User: An arginine juts from a helix in the middle of this site, on a helix-turn-helix DNA binding protein. How does my antibody Fv meet it?

Target: MRTPPHVSVKTLRTALKLTLDDVADRIEENTGDRPTRGALSAVESGLRGASVELLAAMEMAFEIEPGSITTTYQPRSTPHASGEEVPA

Starting design: VH: QVQLVQSGAEVRKPGASVTVSCKTSGYTFTDHDIVWVRQAPGQGLEWMGVIQTENGKSYFAQKFKGRVTLTRDTSTSTVFMELSSLRSDDTAIYYCARNLYDYRRKLETSSLDFWGQGTLVTVSS VL: DIVMTQSPLSLPVTPGEAASISCRSSQSGKPVDLGGLVDWYLQKPGQSPQLLIYLASTRFTGVPHRFSGSGSGTEFTLKISRVEAEDVGVYYCMQTLFTPTFGQGTKVEIK

Model: That is target Arg37, which forms salt bridges with heavy-chain Asp33 and Glu108. Nearby, light-chain CDR3 lies along target residues 33 to 36, while heavy-chain Leu107 covers target Ser41, Ala42 and Leu47. Numbering runs sequentially along each chain, not by an antibody scheme. Every structure and binding outcome here is computed, not measured.

User: What does light-chain Thr99Phe do?

Model: Computed binding goes down. The threonine only grazes target Arg34, and the variant cannot be placed reliably, so the contacts offer no explanation. The starting design stays.

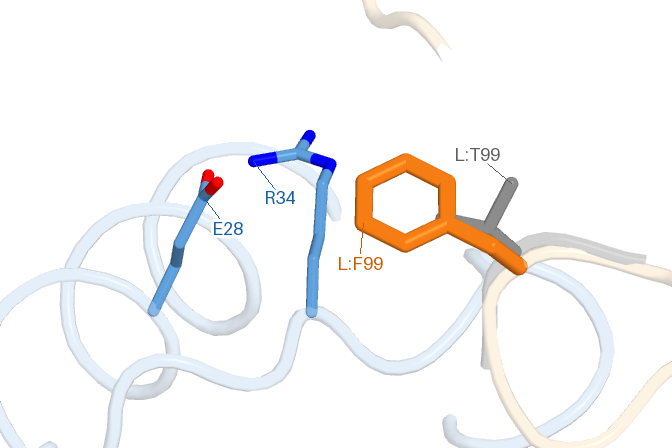
Light-chain Thr99Phe near target Glu28 and Arg34, with the old side chain gray, the new one orange and target residues blue. Only one of the repeated predictions is pictured each time, with dashes for its possible hydrogen bonds; the discussion ignores those that don't recur across predictions.

User: And next door, light-chain Phe98Asp?

Model: The modelled interaction gets much weaker. The ring rests against target Asp33, Arg34 and Pro35, whereas the aspartate variant has no dependable pose. A short, charged side chain probably cannot replace that broad surface.

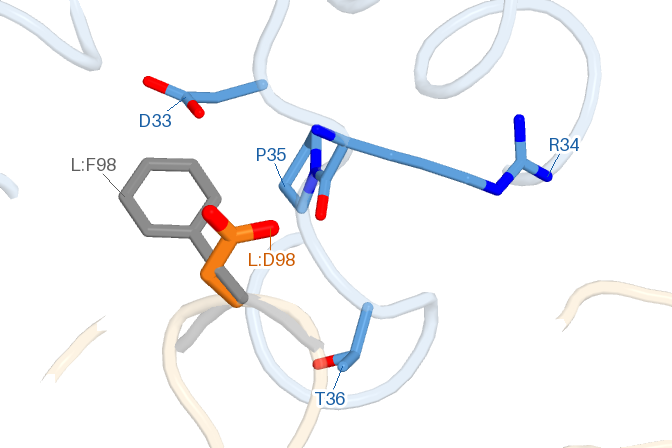
Light-chain Phe98Asp, laid onto the earlier pose, beside target Asp33, Arg34, Pro35 and Thr36.

User: What about heavy-chain Glu108Pro?

Model: Computed binding goes up sharply, making this the best design so far. This CDR3 position gives up its salt bridge to target Arg37 and instead nestles against target Ser41, Ala42 and Leu47. The binder shifts, and heavy-chain Gln52 gains a hydrogen bond to that arginine. Proline's compact ring plausibly suits this largely nonpolar patch and may steady the loop.

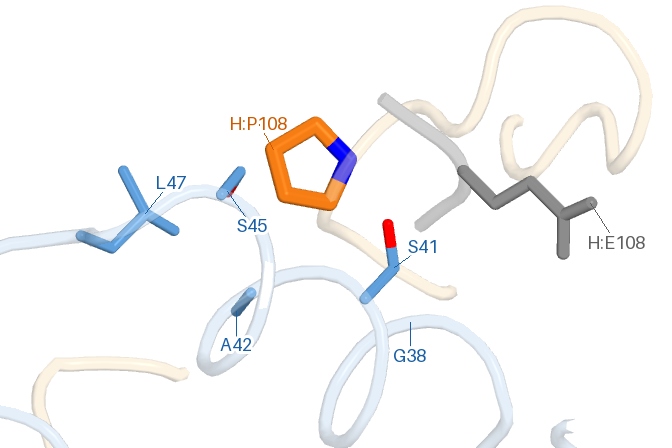
Heavy-chain Glu108Pro in the new pose, with target Ser41, Ala42 and Leu47.

User: How does light-chain Phe98Trp fare on that background?

Model: It makes the modelled interaction much weaker. Tryptophan keeps the phenylalanine's partners and also reaches target Ile27, but light-chain Gln27 loses its hydrogen bond to target Asp33. The larger ring may disturb its neighbours.

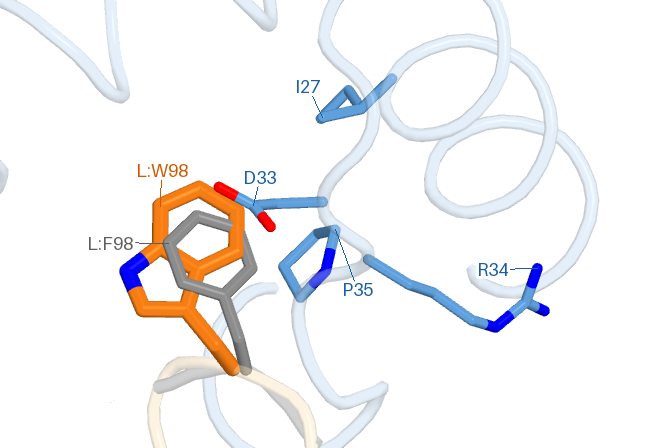
Light-chain Phe98Trp against target Ile27, Asp33, Arg34 and Pro35.

User: What happens with heavy-chain Asp102Arg + Lys106Trp?

Model: Computed binding drops steeply. Neither original CDR3 residue holds a steady contact with the target, and the variant has no trustworthy pose, so neither swap can be singled out.

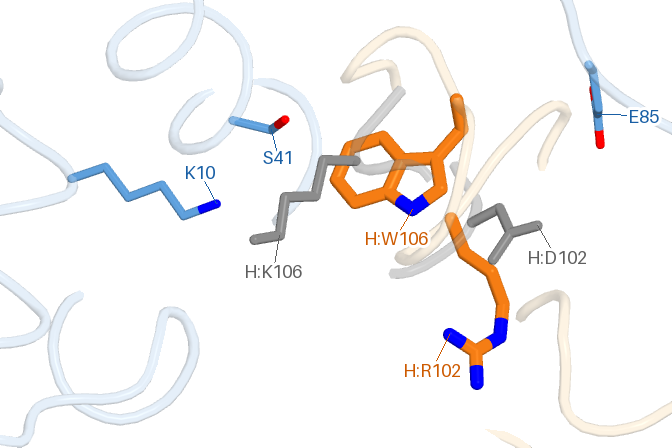
Heavy-chain Asp102Arg + Lys106Trp, laid onto the earlier pose, with target Lys10, Ser41 and Glu85.

User: And heavy-chain Lys106Gly alone?

Model: The modelled interaction gets weaker. Glycine adds a backbone hydrogen bond to target Ser41, and contacts appear with target Thr36, Arg48 and Pro79. However, heavy-chain Gln52 loses its bond to target Arg37, and light-chain Thr99 loses a backbone bond it has by now formed with target Arg34. Those losses, or a floppier loop, may outweigh the gains.

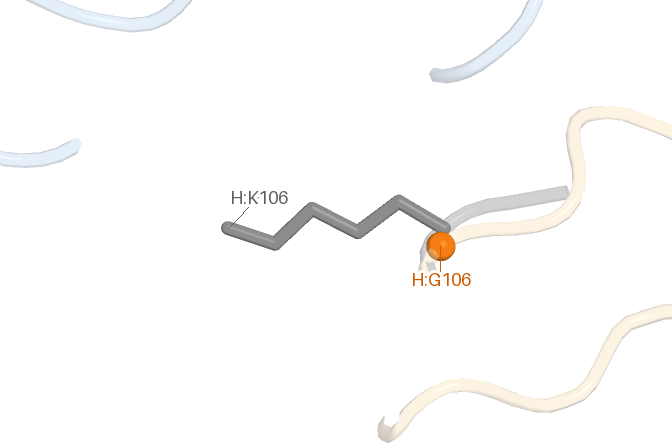
Heavy-chain Lys106Gly, with no target residue near enough to draw.

User: What does heavy-chain Gln52Arg do?

Model: Computed binding goes up, and the swap joins heavy-chain Pro108 in the best design so far. In CDR2, glutamine hydrogen-bonds to target Asp21 and Arg37. Arginine makes a salt bridge with that aspartate and still leans on target Arg37, while heavy-chain Tyr59 gains contact with the aspartate too. The charge pairing seems to outweigh repulsion from nearby target Arg34 and Arg37.

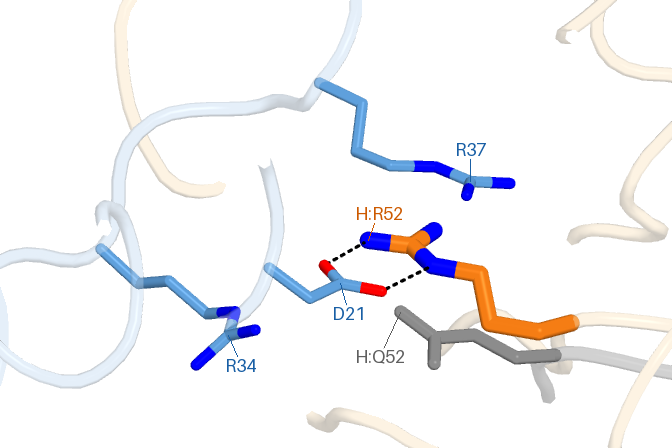
Heavy-chain Gln52Arg among target Asp21, Arg34 and Arg37.

User: How about heavy-chain Lys106Pro + light-chain Thr99Ile?

Model: The modelled interaction gets much weaker. The lysine's backbone now bonds to target Ser41 and the threonine's to target Arg34, and both replacements merely brush those partners. The binder shifts, gaining contacts with target Leu47 and Arg48. Either lost bond could matter.

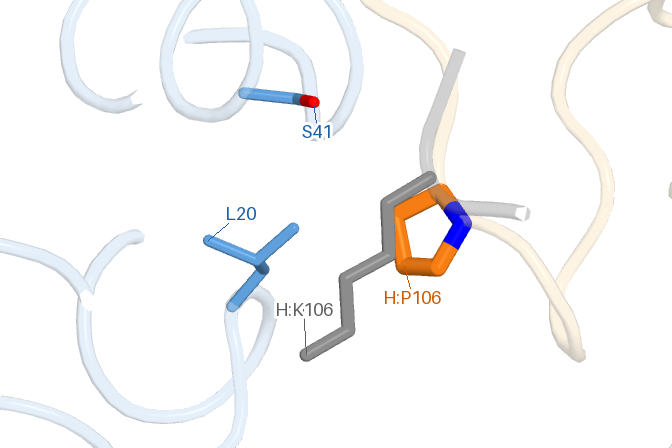
Heavy-chain Lys106Pro near target Leu20 and Ser41.

User: What comes of light-chain Phe98Tyr?

Model: Computed binding goes down. Tyrosine covers the same target Asp33, Arg34 and Pro35, but the pose moves and heavy-chain Ser110 loses its hydrogen bond to the backbone of target Gly38. The added hydroxyl may be awkward to accommodate.

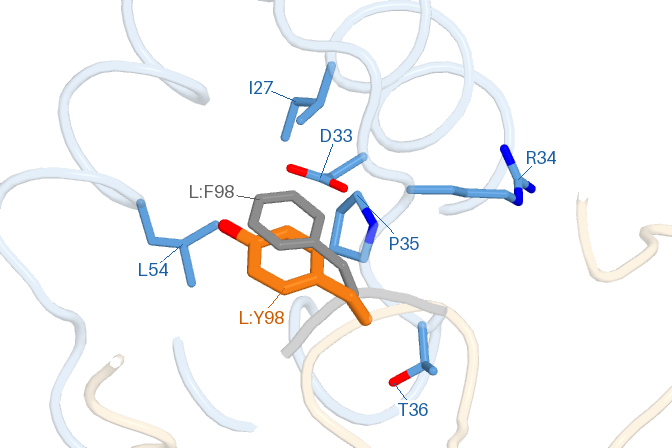
Light-chain Phe98Tyr with target Ile27, Asp33, Arg34 and Pro35.

User: And heavy-chain Arg52His?

Model: With histidine, the modelled interaction gets weaker. It touches and hydrogen-bonds to target Arg37, but the salt bridge to target Asp21 disappears, and heavy-chain Glu54 now sits near that like-charged aspartate. This supports the idea that arginine's reach and positive charge matter here.

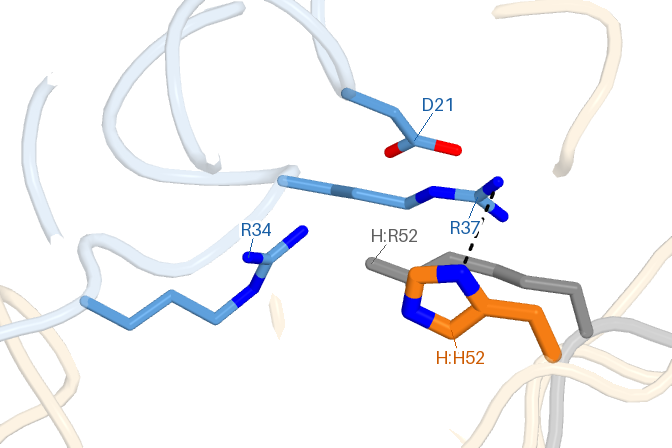
Heavy-chain Arg52His beside target Asp21, Arg34 and Arg37.

User: What about heavy-chain Lys106Arg?

Model: Computed binding stays about level, and lysine is kept. Arginine has no lasting target contact, shedding both the backbone bond to target Ser41 and an unfavorable approach to positively charged target Lys10. The two changes may cancel.

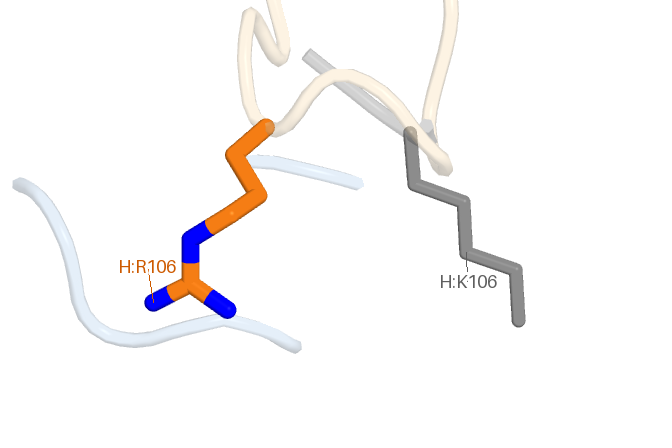
Heavy-chain Lys106Arg, with no target residue within drawing range.

User: How does light-chain Thr99Val do?

Model: The modelled interaction becomes far weaker. Valine has nearly threonine's shape, yet the backbone bond to target Arg34 gives way to a glancing touch and the binder shifts. Threonine's hydroxyl may help shape the loop, so a side chain can matter even when the backbone makes the contact.

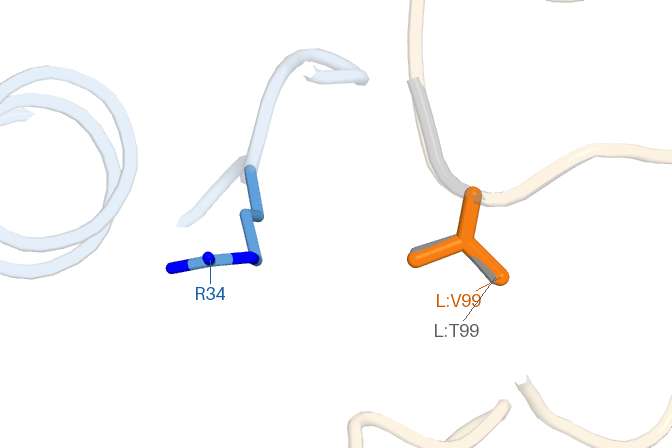
Light-chain Thr99Val next to target Arg34.

User: What happens with light-chain Asp33His + Phe98Val?

Model: Computed binding goes down. In CDR1, the aspartate's hydrogen bonds to target Ser51 and Val52 are replaced by histidine resting on target Arg76, in a shifted pose. Valine keeps the phenylalanine's partners, though presumably with less surface. The cost cannot be assigned to either swap.

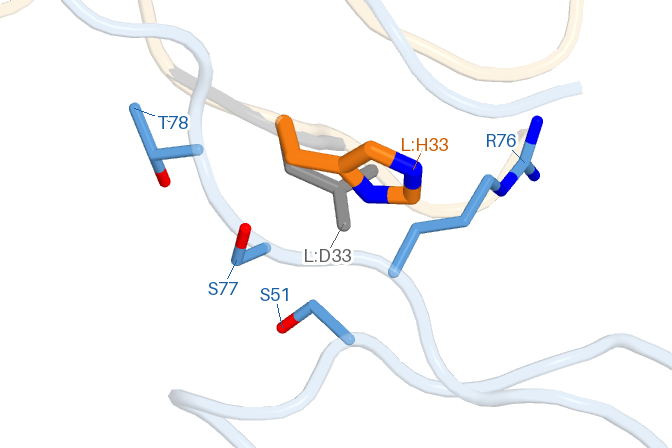
Light-chain Asp33His with target Ser51, Arg76, Ser77 and Thr78.

User: And heavy-chain Tyr101Phe + light-chain Gly35Asn?

Model: The modelled interaction is essentially unchanged, so neither is carried forward. The tyrosine lies against target Arg37 and Ser41, and phenylalanine adds target Leu20 and Gly38 as the pose moves. Asparagine, like glycine, only skims the stretch around target Gly49. More contacts need not mean better predicted binding.

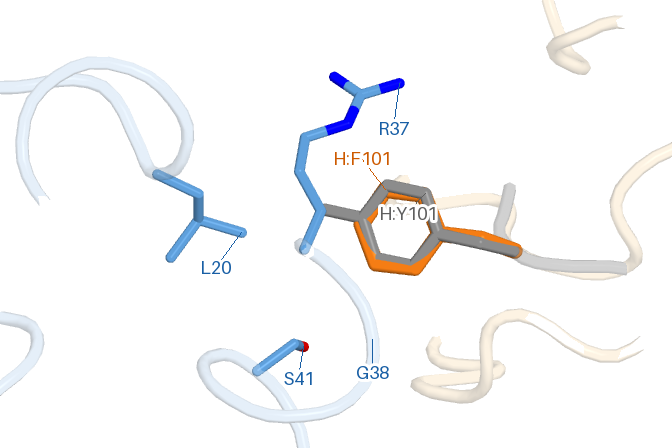
Heavy-chain Tyr101Phe against target Leu20, Arg37, Gly38 and Ser41.

User: What does light-chain Thr96Tyr do?

Model: Computed binding falls. This CDR3 position keeps its backbone bond to target Thr36, but the binder moves and heavy-chain Ser110 loses its bond to target Gly38. The bulky ring may nudge the loops out of position.

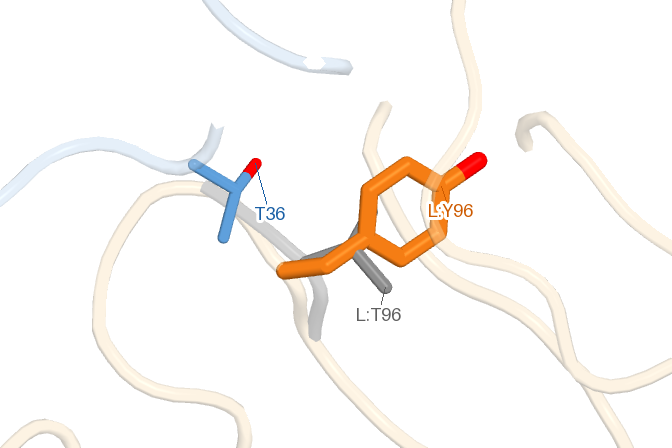
Light-chain Thr96Tyr beside target Thr36.

User: How about heavy-chain Ser110Asp + light-chain Leu37Phe?

Model: The modelled interaction gets stronger, and both swaps enter the best design so far. Aspartate keeps serine's hydrogen bonds to target Thr36 and the Gly38 backbone, at the start of a helix, where negative charge is often favorable. Leucine touches only target Ala39, while phenylalanine also reaches target Ala42 and Arg48. As the pose shifts, light-chain Leu55 gains a backbone bond to target Arg48, and heavy-chain Tyr101 leaves target Arg37. Either swap, or both, could supply the gain.

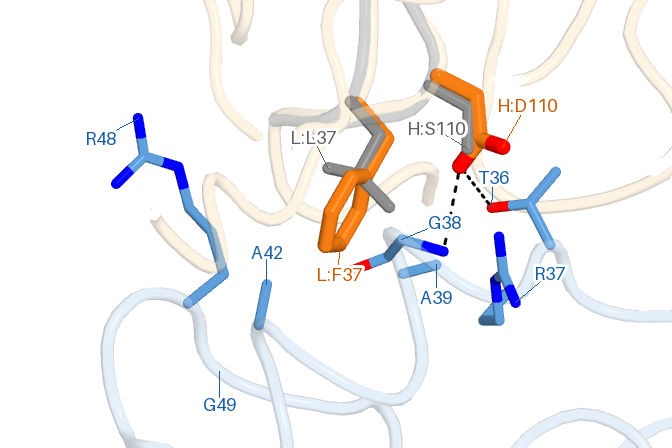
Heavy-chain Ser110Asp + light-chain Leu37Phe with target Thr36, Gly38, Ala39, Ala42 and Arg48.

User: What comes of heavy-chain Tyr59Arg + light-chain Thr96Lys?

Model: Computed binding goes down a long way. Tyrosine lies against target Asp21 and Arg34. Arginine forms salt bridges with target Asp25 and Glu28, but puts positive charge beside target Arg34. Lysine retains the backbone bond to target Thr36. Repulsion, the lost ring or lysine's length could each contribute, and the new salt bridges do not rescue the pair.

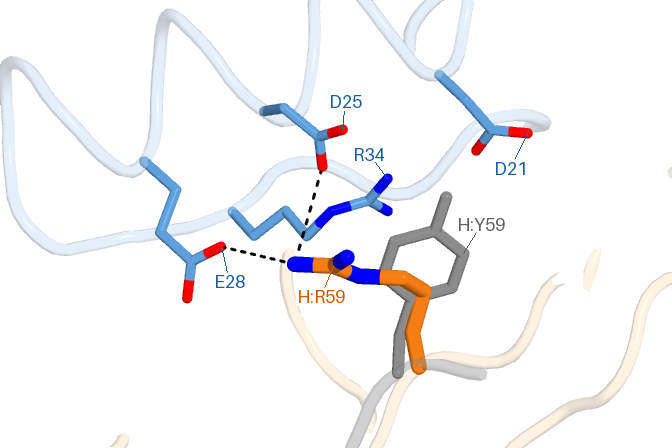
Heavy-chain Tyr59Arg among target Asp21, Asp25, Glu28 and Arg34.

User: And light-chain Asp33Asn + Thr96Val?

Model: Computed binding holds about steady, so the best design so far stays. The aspartate now has a salt bridge to target Arg76, which asparagine replaces with a hydrogen bond and packing. Valine preserves the backbone bond to target Thr36. In the shifted pose, heavy-chain Tyr101 gains packing while light-chain Leu55 loses its bond, possibly an even trade.

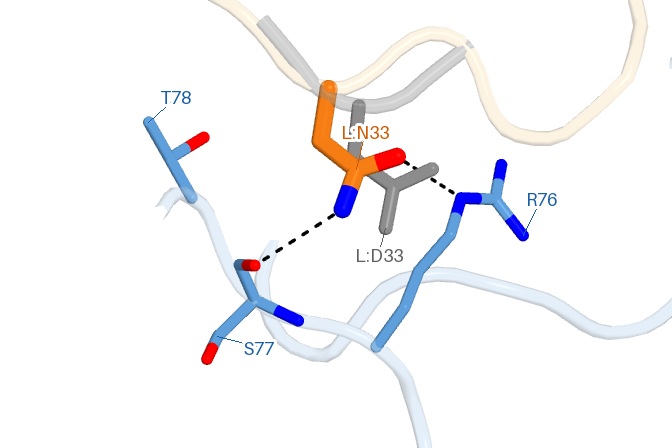
Light-chain Asp33Asn near target Arg76, Ser77 and Thr78.

User: Which design comes out best overall?

Model: The one carrying heavy-chain Gln52Arg + Glu108Pro + Ser110Asp and light-chain Leu37Phe. Its modelled interaction is much stronger than the starting design's, and its interface is predicted with confidence.

Final design: VH: QVQLVQSGAEVRKPGASVTVSCKTSGYTFTDHDIVWVRQAPGQGLEWMGVIRTENGKSYFAQKFKGRVTLTRDTSTSTVFMELSSLRSDDTAIYYCARNLYDYRRKLPTDSLDFWGQGTLVTVSS VL: DIVMTQSPLSLPVTPGEAASISCRSSQSGKPVDLGGFVDWYLQKPGQSPQLLIYLASTRFTGVPHRFSGSGSGTEFTLKISRVEAEDVGVYYCMQTLFTPTFGQGTKVEIK

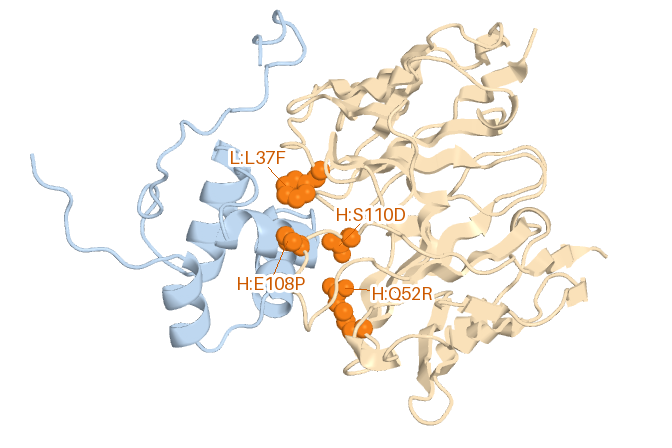
The whole final complex, with the target pale blue, the binder pale orange and side chains that differ from the start as orange spheres.

User: So what does this target want from a binder?

Model: The predictions favor matched charges at target Arg37 and Asp21, supplied by heavy-chain Asp33 and Arg52, with the ring of heavy-chain Tyr59 alongside. Near target Ser41, they prefer compact proline to glutamate at heavy-chain 108. Heavy-chain Asp110 at the helix start and light-chain Phe37 over target Ala39, Ala42 and Arg48 are favored as a pair.

Along target residues 33 to 36, they favor backbone hydrogen bonds and a close fit from light-chain CDR3, with a small side chain at 96, phenylalanine at 98 and threonine at 99. In that loop they argue against bulk at 96, larger or more polar residues at 98, and nonpolar replacements at 99. They also disfavor glycine at heavy-chain 106 and giving up the salt bridge to target Asp21.